The target is the DUF2384 domain-containing protein of Georgenia yuyongxinii.

Target sequence: MTQIEAWLLGEPPLHELVRLLNAHLGTTLVAALSGATVSTLAERWAVVDGLVPSPPEEERLRAAHRIWMQLAAAEGSDVARAWFIGTNPVLDGIAPVMALREGRTKDVQDAATAFTTGTWAD

Starting antibody Fv, with heavy (H:) and light (L:) chains each numbered sequentially and target residues left unprefixed: VH: EVQLVESGGGLVQPGGSLRLSCAASGFTISDNYMSWVRQAPGKGLEWVSVINLDGKTKYADSVKGRFTISRHNSKNTLYLQMNSLRAEDTAVYYCARDSRRRPVWGQGTTVTVSS VL: DIVMTQSPSFLSASVGDRVTITCRASQGISWTVAWYQQKPGKAPKLLIYAASFLKSGVPSRFSGSGSGTEFTLTISSLQPEDFATYYCQQNDYYRPLTFGQGTKLEIK

Here is the predicted structure of the unmutated complex.
Amino acid sequence: MTQIEAWLLGEPPLHELVRLLNAHLGTTLVAALSGATVSTLAERWAVVDGLVPSPPEEERLRAAHRIWMQLAAAEGSDVARAWFIGTNPVLDGIAPVMALREGRTKDVQDAATAFTTGTWAD
Amino acid sequence: EVQLVESGGGLVQPGGSLRLSCAASGFTISDNYMSWVRQAPGKGLEWVSVINLDGKTKYADSVKGRFTISRHNSKNTLYLQMNSLRAEDTAVYYCARDSRRRPVWGQGTTVTVSS
Amino acid sequence: DIVMTQSPSFLSASVGDRVTITCRASQGISWTVAWYQQKPGKAPKLLIYAASFLKSGVPSRFSGSGSGTEFTLTISSLQPEDFATYYCQQNDYYRPLTFGQGTKLEIK
Repeated sequence: MTQIEAWLLGEPPLHELVRLLNAHLGTTLVAALSGATVSTLAERWAVVDGLVPSPPEEERLRAAHRIWMQLAAAEGSDVARAWFIGTNPVLDGIAPVMALREGRTKDVQDAATAFTTGTWAD
Repeated sequence: EVQLVESGGGLVQPGGSLRLSCAASGFTISDNYMSWVRQAPGKGLEWVSVINLDGKTKYADSVKGRFTISRHNSKNTLYLQMNSLRAEDTAVYYCARDSRRRPVWGQGTTVTVSS
Repeated sequence: DIVMTQSPSFLSASVGDRVTITCRASQGISWTVAWYQQKPGKAPKLLIYAASFLKSGVPSRFSGSGSGTEFTLTISSLQPEDFATYYCQQNDYYRPLTFGQGTKLEIK
């Protein structure tokens, strides 16, 4: 997908998405949530014409970006950052960063939506 | 300026009813978590009821079945209908916007339930 | 529902003292705990949100910490205007909001 096509669909180019995540969460957490074993990969993904994340890493990065945008809009950056690293009762007591790393992207998205709109178990 | 103003408190006999109103300005009620919190004389804060962004409601066990929270979006006003009132419902009732970072509280309205 | 239990319920201290108030959750919660100050006849005022973030305009002598089940509010050097009742509140939105029973702080 070209950079222009991504903008037309409302998603930033992957390197810009990663650069934004790095700025807010730091490269260590961004690499962790993506499933990478080396934290410097998050820096290298953020460079124009840099390394390309694997499809599973890209999926996690794109999910993290959507979740970040939702949380930051609703709660501000400080709370959004704290949410990613704090233990979460609807994620079995682990942090959203770790749940994303485990590939639980739907669970993390649902937890973020519940956090911003209120979860009321039936 | 962001503000919440409660009204409708007063003296009522046990078994009676009252409707509290909370007028909001500076923000939209339907975009927020809105709560009623009460405080009996000399006692702590007690959550009473909440309405979430989706319009779903929850109640403290002590008021469930007797109180109803609602909102009127075009009037930007939150309501608490209180039925079957008891002496232990005597309190100052606060309307609150439940925002983690930017909560807003009204000044409170006093409800006294007494023979 | 989550029960929030504060200790102590009552505290007497002198100006300049370091004061710590503890709030314990009945089971593990997220980190979204708020601390409120309330003076007689007034609505509660937010001091700390999300366990440790200071609300804009609140003096830096106030700080918060904690996670899981135990949370603390600390006043590093007590001032005369800090005479008040303090409440913790759980507000993770996954469960109904609940308040601690309060801690009344008196200045000697």

Every structure and binding outcome here is a prediction from a modeled interface, and none is measured.

## Variant 1: H:N52V

H:N52, in CDR-H2, rests against the target's W120. Benchmarked against the baseline, which is the best design so far and here the starting Fv, H:N52V ranks lower for predicted binding.

The variant has no reliable pose, so its contacts are unknown. Valine is close to asparagine in size but branches nearer the backbone and lacks the amide, which suggests that shape or polarity matters beside W120. The swap is dropped.

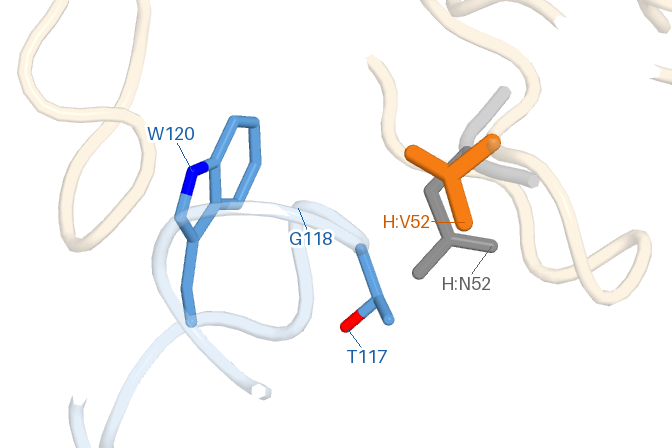
H:N52V near T117, G118 and W120, with the old side chain gray, the new one orange and the target's residues blue. In every panel, a dashed line is a polar contact in that particular model; some don't hold up in repeat predictions, and the text doesn't count them.

## Variant 2: H:N52Y/L:F53T/L:Y93Q

H:N52 again starts against W120. L:F53, in CDR-L2, lies on the helical residues D78 and A82, while L:Y93, in CDR-L3, only grazes A114, F115 and G118. Together these swaps are predicted to worsen binding greatly.

No dependable pose emerges. Tyrosine may crowd the space beside W120, and the light chain gives up aromatic surface at both sites, but the effects cannot be separated. The baseline stays.

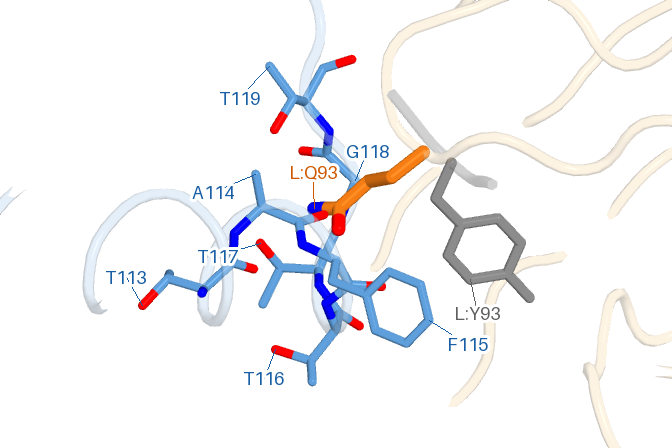
L:Y93Q beside target residues T113 through T119, with the variant laid onto the earlier design's pose.

## Variant 3: H:Y33P

H:Y33, in CDR-H1, leans on G118 and W120 and hydrogen-bonds to the latter. The modeled result for H:Y33P is essentially unaltered binding.

Proline gives up those interactions and merely brushes T117. The contacts do not explain why this costs so little, though they show that a well-connected residue can be replaceable. Tyrosine is retained.

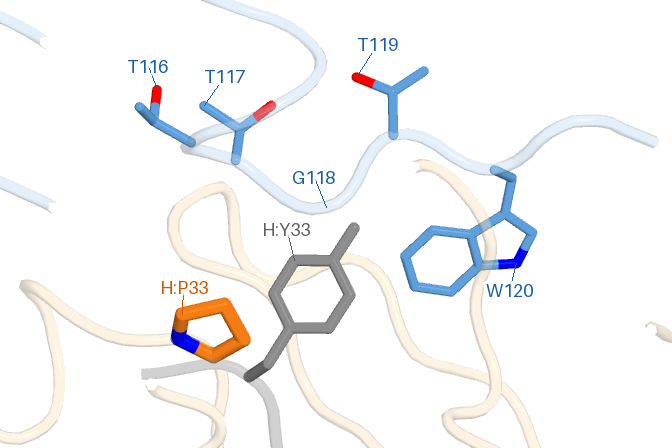
H:Y33P beside target residues T116 through W120.

## Variant 4: H:L53I/L:Y49W/L:Y94Q

H:L53, in CDR-H2, skims T116 and T117, and the framework residue L:Y49 meets V79. L:Y94, in CDR-L3, nestles against N88, P89, V90, A114 and F115, with hydrogen bonds to W83, N88 and the backbone of A111. The binder carrying these swaps is predicted to fall far short of the baseline.

Its placement on the target is uncertain. Glutamine can form hydrogen bonds but cannot reproduce a ring's broad packing surface, and tryptophan may be too large beside V79. Either could contribute, and none of the swaps is kept.

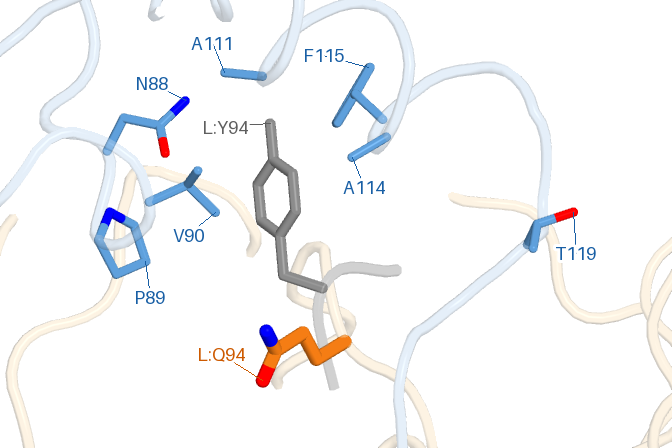
L:Y94Q with N88, P89, V90, A111, A114, F115 and T119.

## Variant 5: H:L53Y/H:K56E/L:Y93V

H:L53 has only a glancing contact with T116 and T117, as L:Y93 does with A114, F115 and G118. H:K56, in CDR-H2, lies against W120. The computed verdict on this variant is strongly detrimental.

The model cannot place it with confidence. Charge reversal is one plausible cause, since a lysine suits the electron-rich face of tryptophan better than a glutamate does. The size changes at the other sites may also matter. The baseline is unchanged.

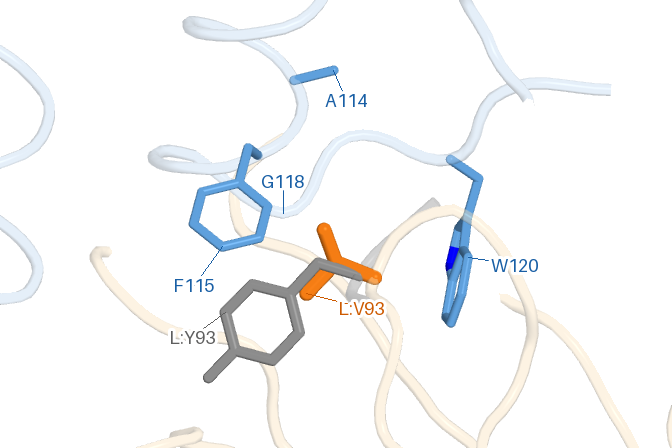
L:Y93V with A114, F115, G118 and W120.

## Variant 6: H:L53I/H:K58R/L:Y93L

H:K58, in CDR-H2, also contacts W120, while H:L53 and L:Y93 sit lightly on the stretch from A114 to G118. Against the baseline, this variant ranks lower for predicted binding.

There is no trustworthy pose to inspect. Arginine keeps the charge and leucine keeps a hydrophobic surface, but both change shape, so preserving chemical class may not be enough. The set is discarded.

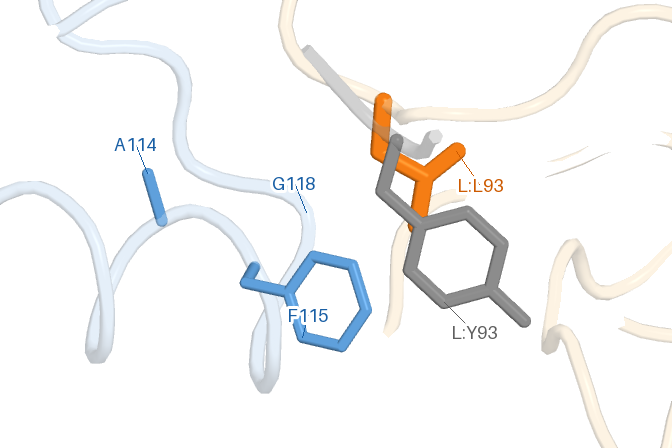
L:Y93L with A114, F115 and G118.

## Variant 7: L:T32V

L:T32, in CDR-L1, sits against F115. Replacing it with valine is expected to leave binding about where it is.

Valine makes the same contact. The side chains have nearly the same shape, so this position probably supplies a small packing surface with little need for the hydroxyl. Threonine stays.

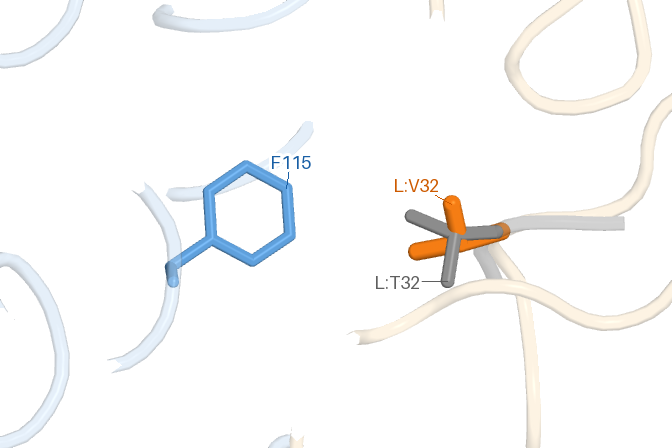
L:T32V beside F115.

## Variant 8: H:L53I

Here H:L53, at the fringe of T116 and T117, changes alone. The prediction for H:L53I is unaltered binding.

Isoleucine touches the same threonines just as lightly, so branching seems unimportant here. The losses in variants 4 and 6 therefore more likely arise from their other swaps. Leucine remains in the baseline.

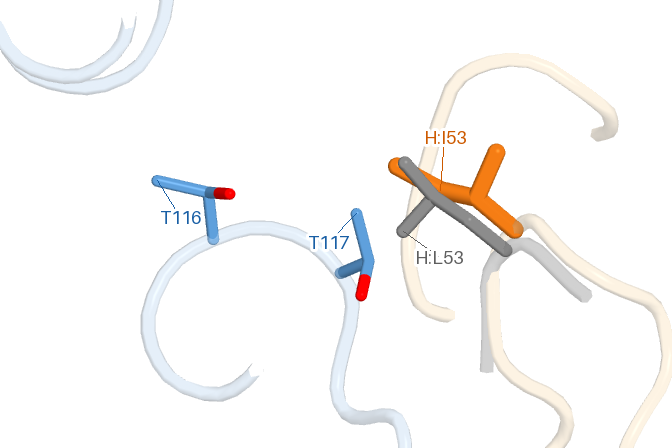
H:L53I beside T116 and T117.

## Variant 9: H:R100Y/L:F53N/L:P96R

H:R100, in CDR-H3, forms a salt bridge with E75, lies against F115 and hydrogen-bonds to that residue's backbone. L:F53 covers D78 and A82, and L:P96, in CDR-L3, has no persistent target contact. With these swaps, the binder is predicted to outperform the baseline by a wide margin.

H:Y100 fits against E75, V79 and F115, and its own backbone hydrogen-bonds to E75. L:N53 retains contact with D78, and L:R96 still makes no lasting contact. Elsewhere, H:S99 gains a hydrogen bond to E75, and H:Y33 gains bonds to the backbones of A114 and F115. H:R101 loses its bond to the E75 backbone, L:W31 leaves G86, and L:T32 leaves F115.

A ring spanning the hydrophobic V79 and F115 may be worth more than the salt bridge, especially when E75 finds other partners. No swap is isolated, however, and L:R96 could act indirectly through loop shape. All three enter the new baseline.

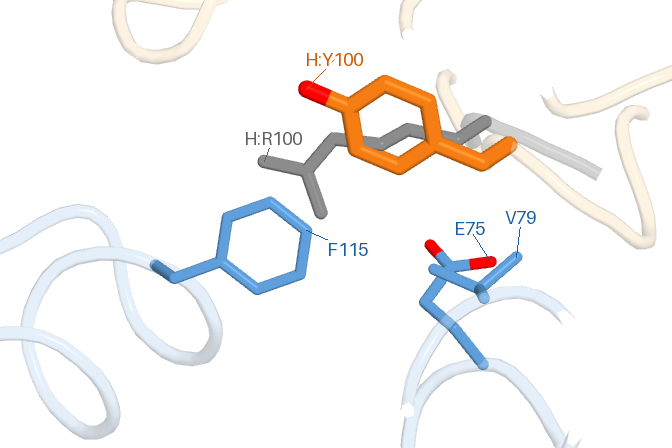
H:R100Y with E75, V79 and F115.

## Variant 10: H:D54L

H:D54, in CDR-H2, hydrogen-bonds to T119 in the target's C-terminal loop. The computed verdict on H:D54L is beneficial.

Leucine trades that bond for packing against T119, and H:K56 gains a hydrogen bond to the W120 backbone. Threonine offers a methyl group as well as a hydroxyl, and leucine can cover it without the cost of stripping water from a carboxylate. That probably contributes to the gain, which belongs to this swap alone. It is carried forward.

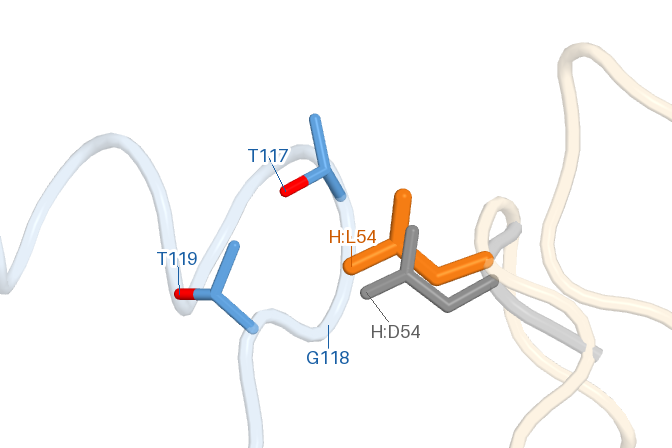
H:D54L with T117, G118 and T119.

## Variant 11: L:Y94F

In the current baseline, L:Y94 has lost its early network and only brushes V90 and W120. Benchmarked against this design, L:Y94F ranks about equally for predicted binding.

Phenylalanine settles against P89, V90 and W120. The hydroxyl appears dispensable in this arrangement, yet the closer packing brings no clear benefit. Tyrosine is kept.

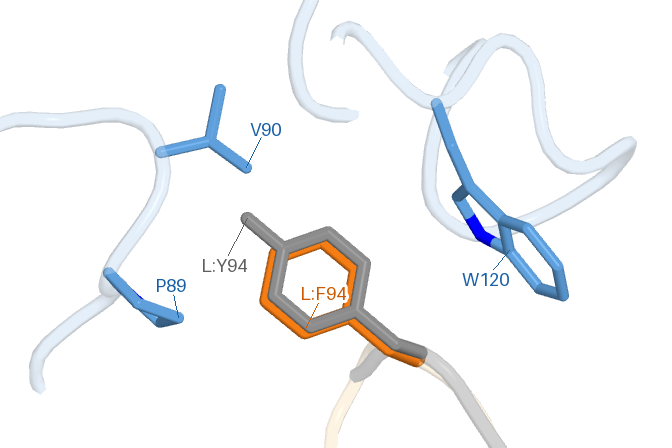
L:Y94F with P89, V90 and W120.

## Variant 12: H:Y100W/H:R101K/L:Y93K

H:Y100 spans E75, V79 and F115, and its CDR-H3 neighbor H:R101 lies along E75 and G76. Both bond to E75 through their backbones. L:Y93 now rests against W83, N88, P89 and F115. This combination is expected to worsen binding.

H:W100 keeps E75 and V79 but loses F115, and H:K101 only skims E75 and D78. L:K93 holds on to F115 and forms a salt bridge with E75, leaving the rest of the tyrosine's patch. L:Y94 regains hydrogen bonds to W83 and N88, while L:N53 parts from D78. The new polar contacts apparently fail to repay the packing lost across several sites. The baseline stands.

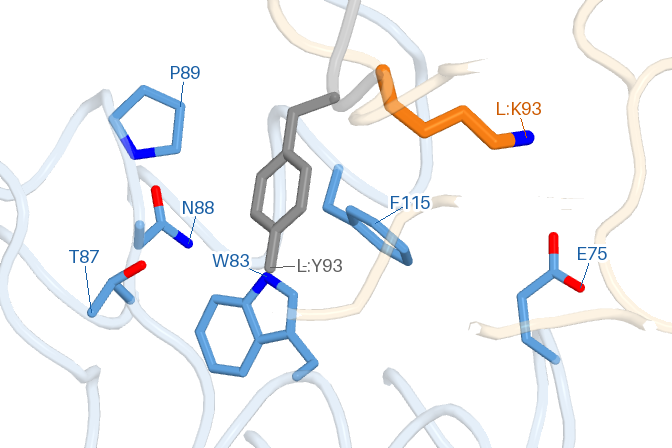
L:Y93K with E75, W83, T87, N88, P89 and F115.

## Variant 13: H:N52W/H:K56Y/L:S30Q

H:N52 now touches G118 and W120 and hydrogen-bonds to the G118 backbone. H:K56 lies along W120, bonds to its backbone and forms a salt bridge with D122. L:S30, in CDR-L1, abuts G86. The model predicts severely impaired binding for this variant.

No convincing pose is found. Tryptophan may overfill the asparagine's site, tyrosine cannot pair with D122 as a charge, and glutamine adds length beside G86. Their individual shares are unknown, and none is adopted.

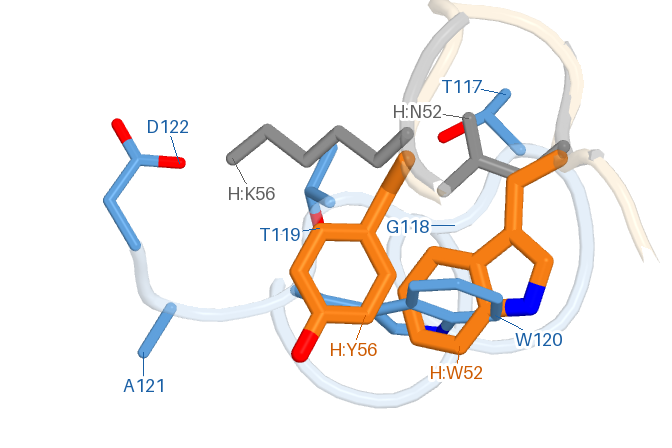
H:N52W and H:K56Y beside target residues T117 through D122, with the variant laid onto the earlier design's pose.

## Variant 14: H:L54S/H:S99D/L:Y93R

H:L54 covers T119, H:S99 in CDR-H3 hydrogen-bonds to E75, and L:Y93 contacts W83, N88, P89 and F115. Carrying these swaps, the binder underperforms the baseline in predicted binding.

H:S54 exchanges its packing for hydrogen bonds to the backbones of T117 and G118, and H:D99 has no stable target contact. L:R93 behaves like the earlier lysine, pairing with E75 and keeping F115 as L:Y94 bonds to W83 and N88. H:R101 gains contact with V79, but both it and H:Y100 lose their backbone bonds to E75, and H:K56 loses its bond to W120.

Repulsion between H:D99 and E75 may disturb CDR-H3, and reduced packing at the other sites may add to the loss. The swaps are dropped.

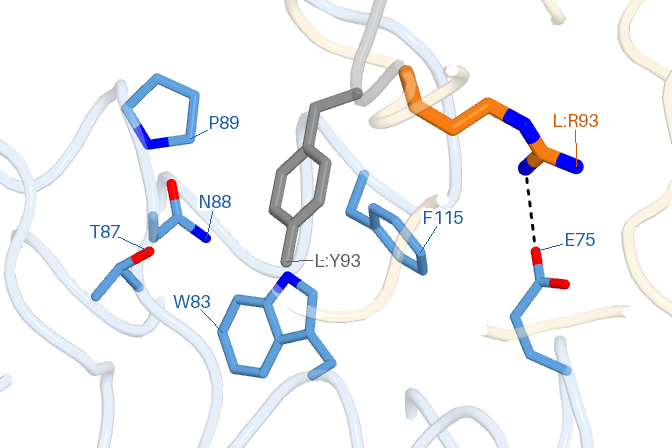
L:Y93R with E75, W83, T87, N88, P89 and F115.

## The final design

The best design overall is variant 10, carrying H:D54L/H:R100Y/L:F53N/L:P96R. It has a confidently modeled interface and far better predicted binding than the starting Fv.

Final sequences: VH: EVQLVESGGGLVQPGGSLRLSCAASGFTISDNYMSWVRQAPGKGLEWVSVINLLGKTKYADSVKGRFTISRHNSKNTLYLQMNSLRAEDTAVYYCARDSYRRPVWGQGTTVTVSS VL: DIVMTQSPSFLSASVGDRVTITCRASQGISWTVAWYQQKPGKAPKLLIYAASNLKSGVPSRFSGSGSGTEFTLTISSLQPEDFATYYCQQNDYYRRLTFGQGTKLEIK

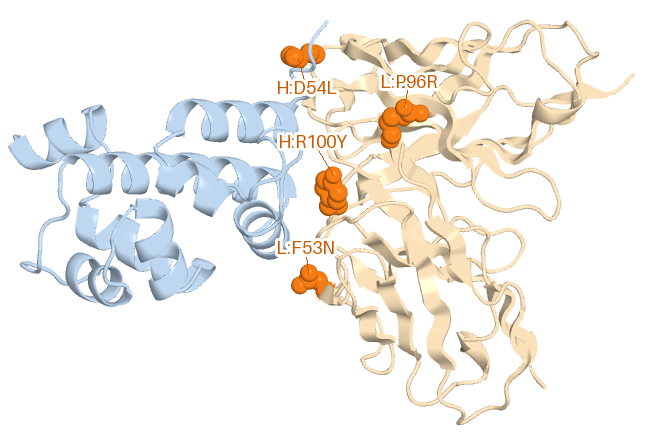
The whole final complex, with the target pale blue, the binder pale orange and the side chains that differ from the start as orange spheres.

## What the target wants

The predictions favor aromatic coverage of the surface around V79, W83 and F115. H:Y100 spans V79 and F115, L:W31 covers V79, A82, W83 and F115, and L:Y93 reaches toward N88 and P89. Every variant replacing L:Y93 fares worse, although it never changes alone, and L:W31 is untested. At E75, the favored arrangement combines hydrogen bonds from H:S99 and the CDR-H3 backbone with a salt bridge from L:R95.

Along G118 to D122, the predictions favor a compact amide at H:52, hydrophobic leucine at H:54, and lysines at H:56 and H:58 against W120, with H:K56 also reaching D122. The leucine is the only gain traced to a single swap. H:Y33P, H:L53I, L:T32V and L:Y94F are each tolerated where tried, without improving predicted binding.

The changes to avoid are valine at H:52 and, on the weaker evidence of combined swaps, large rings at H:52, loss of the positive charge at H:56, an acid at H:99, and trading the L:93 ring for a salt bridge to E75.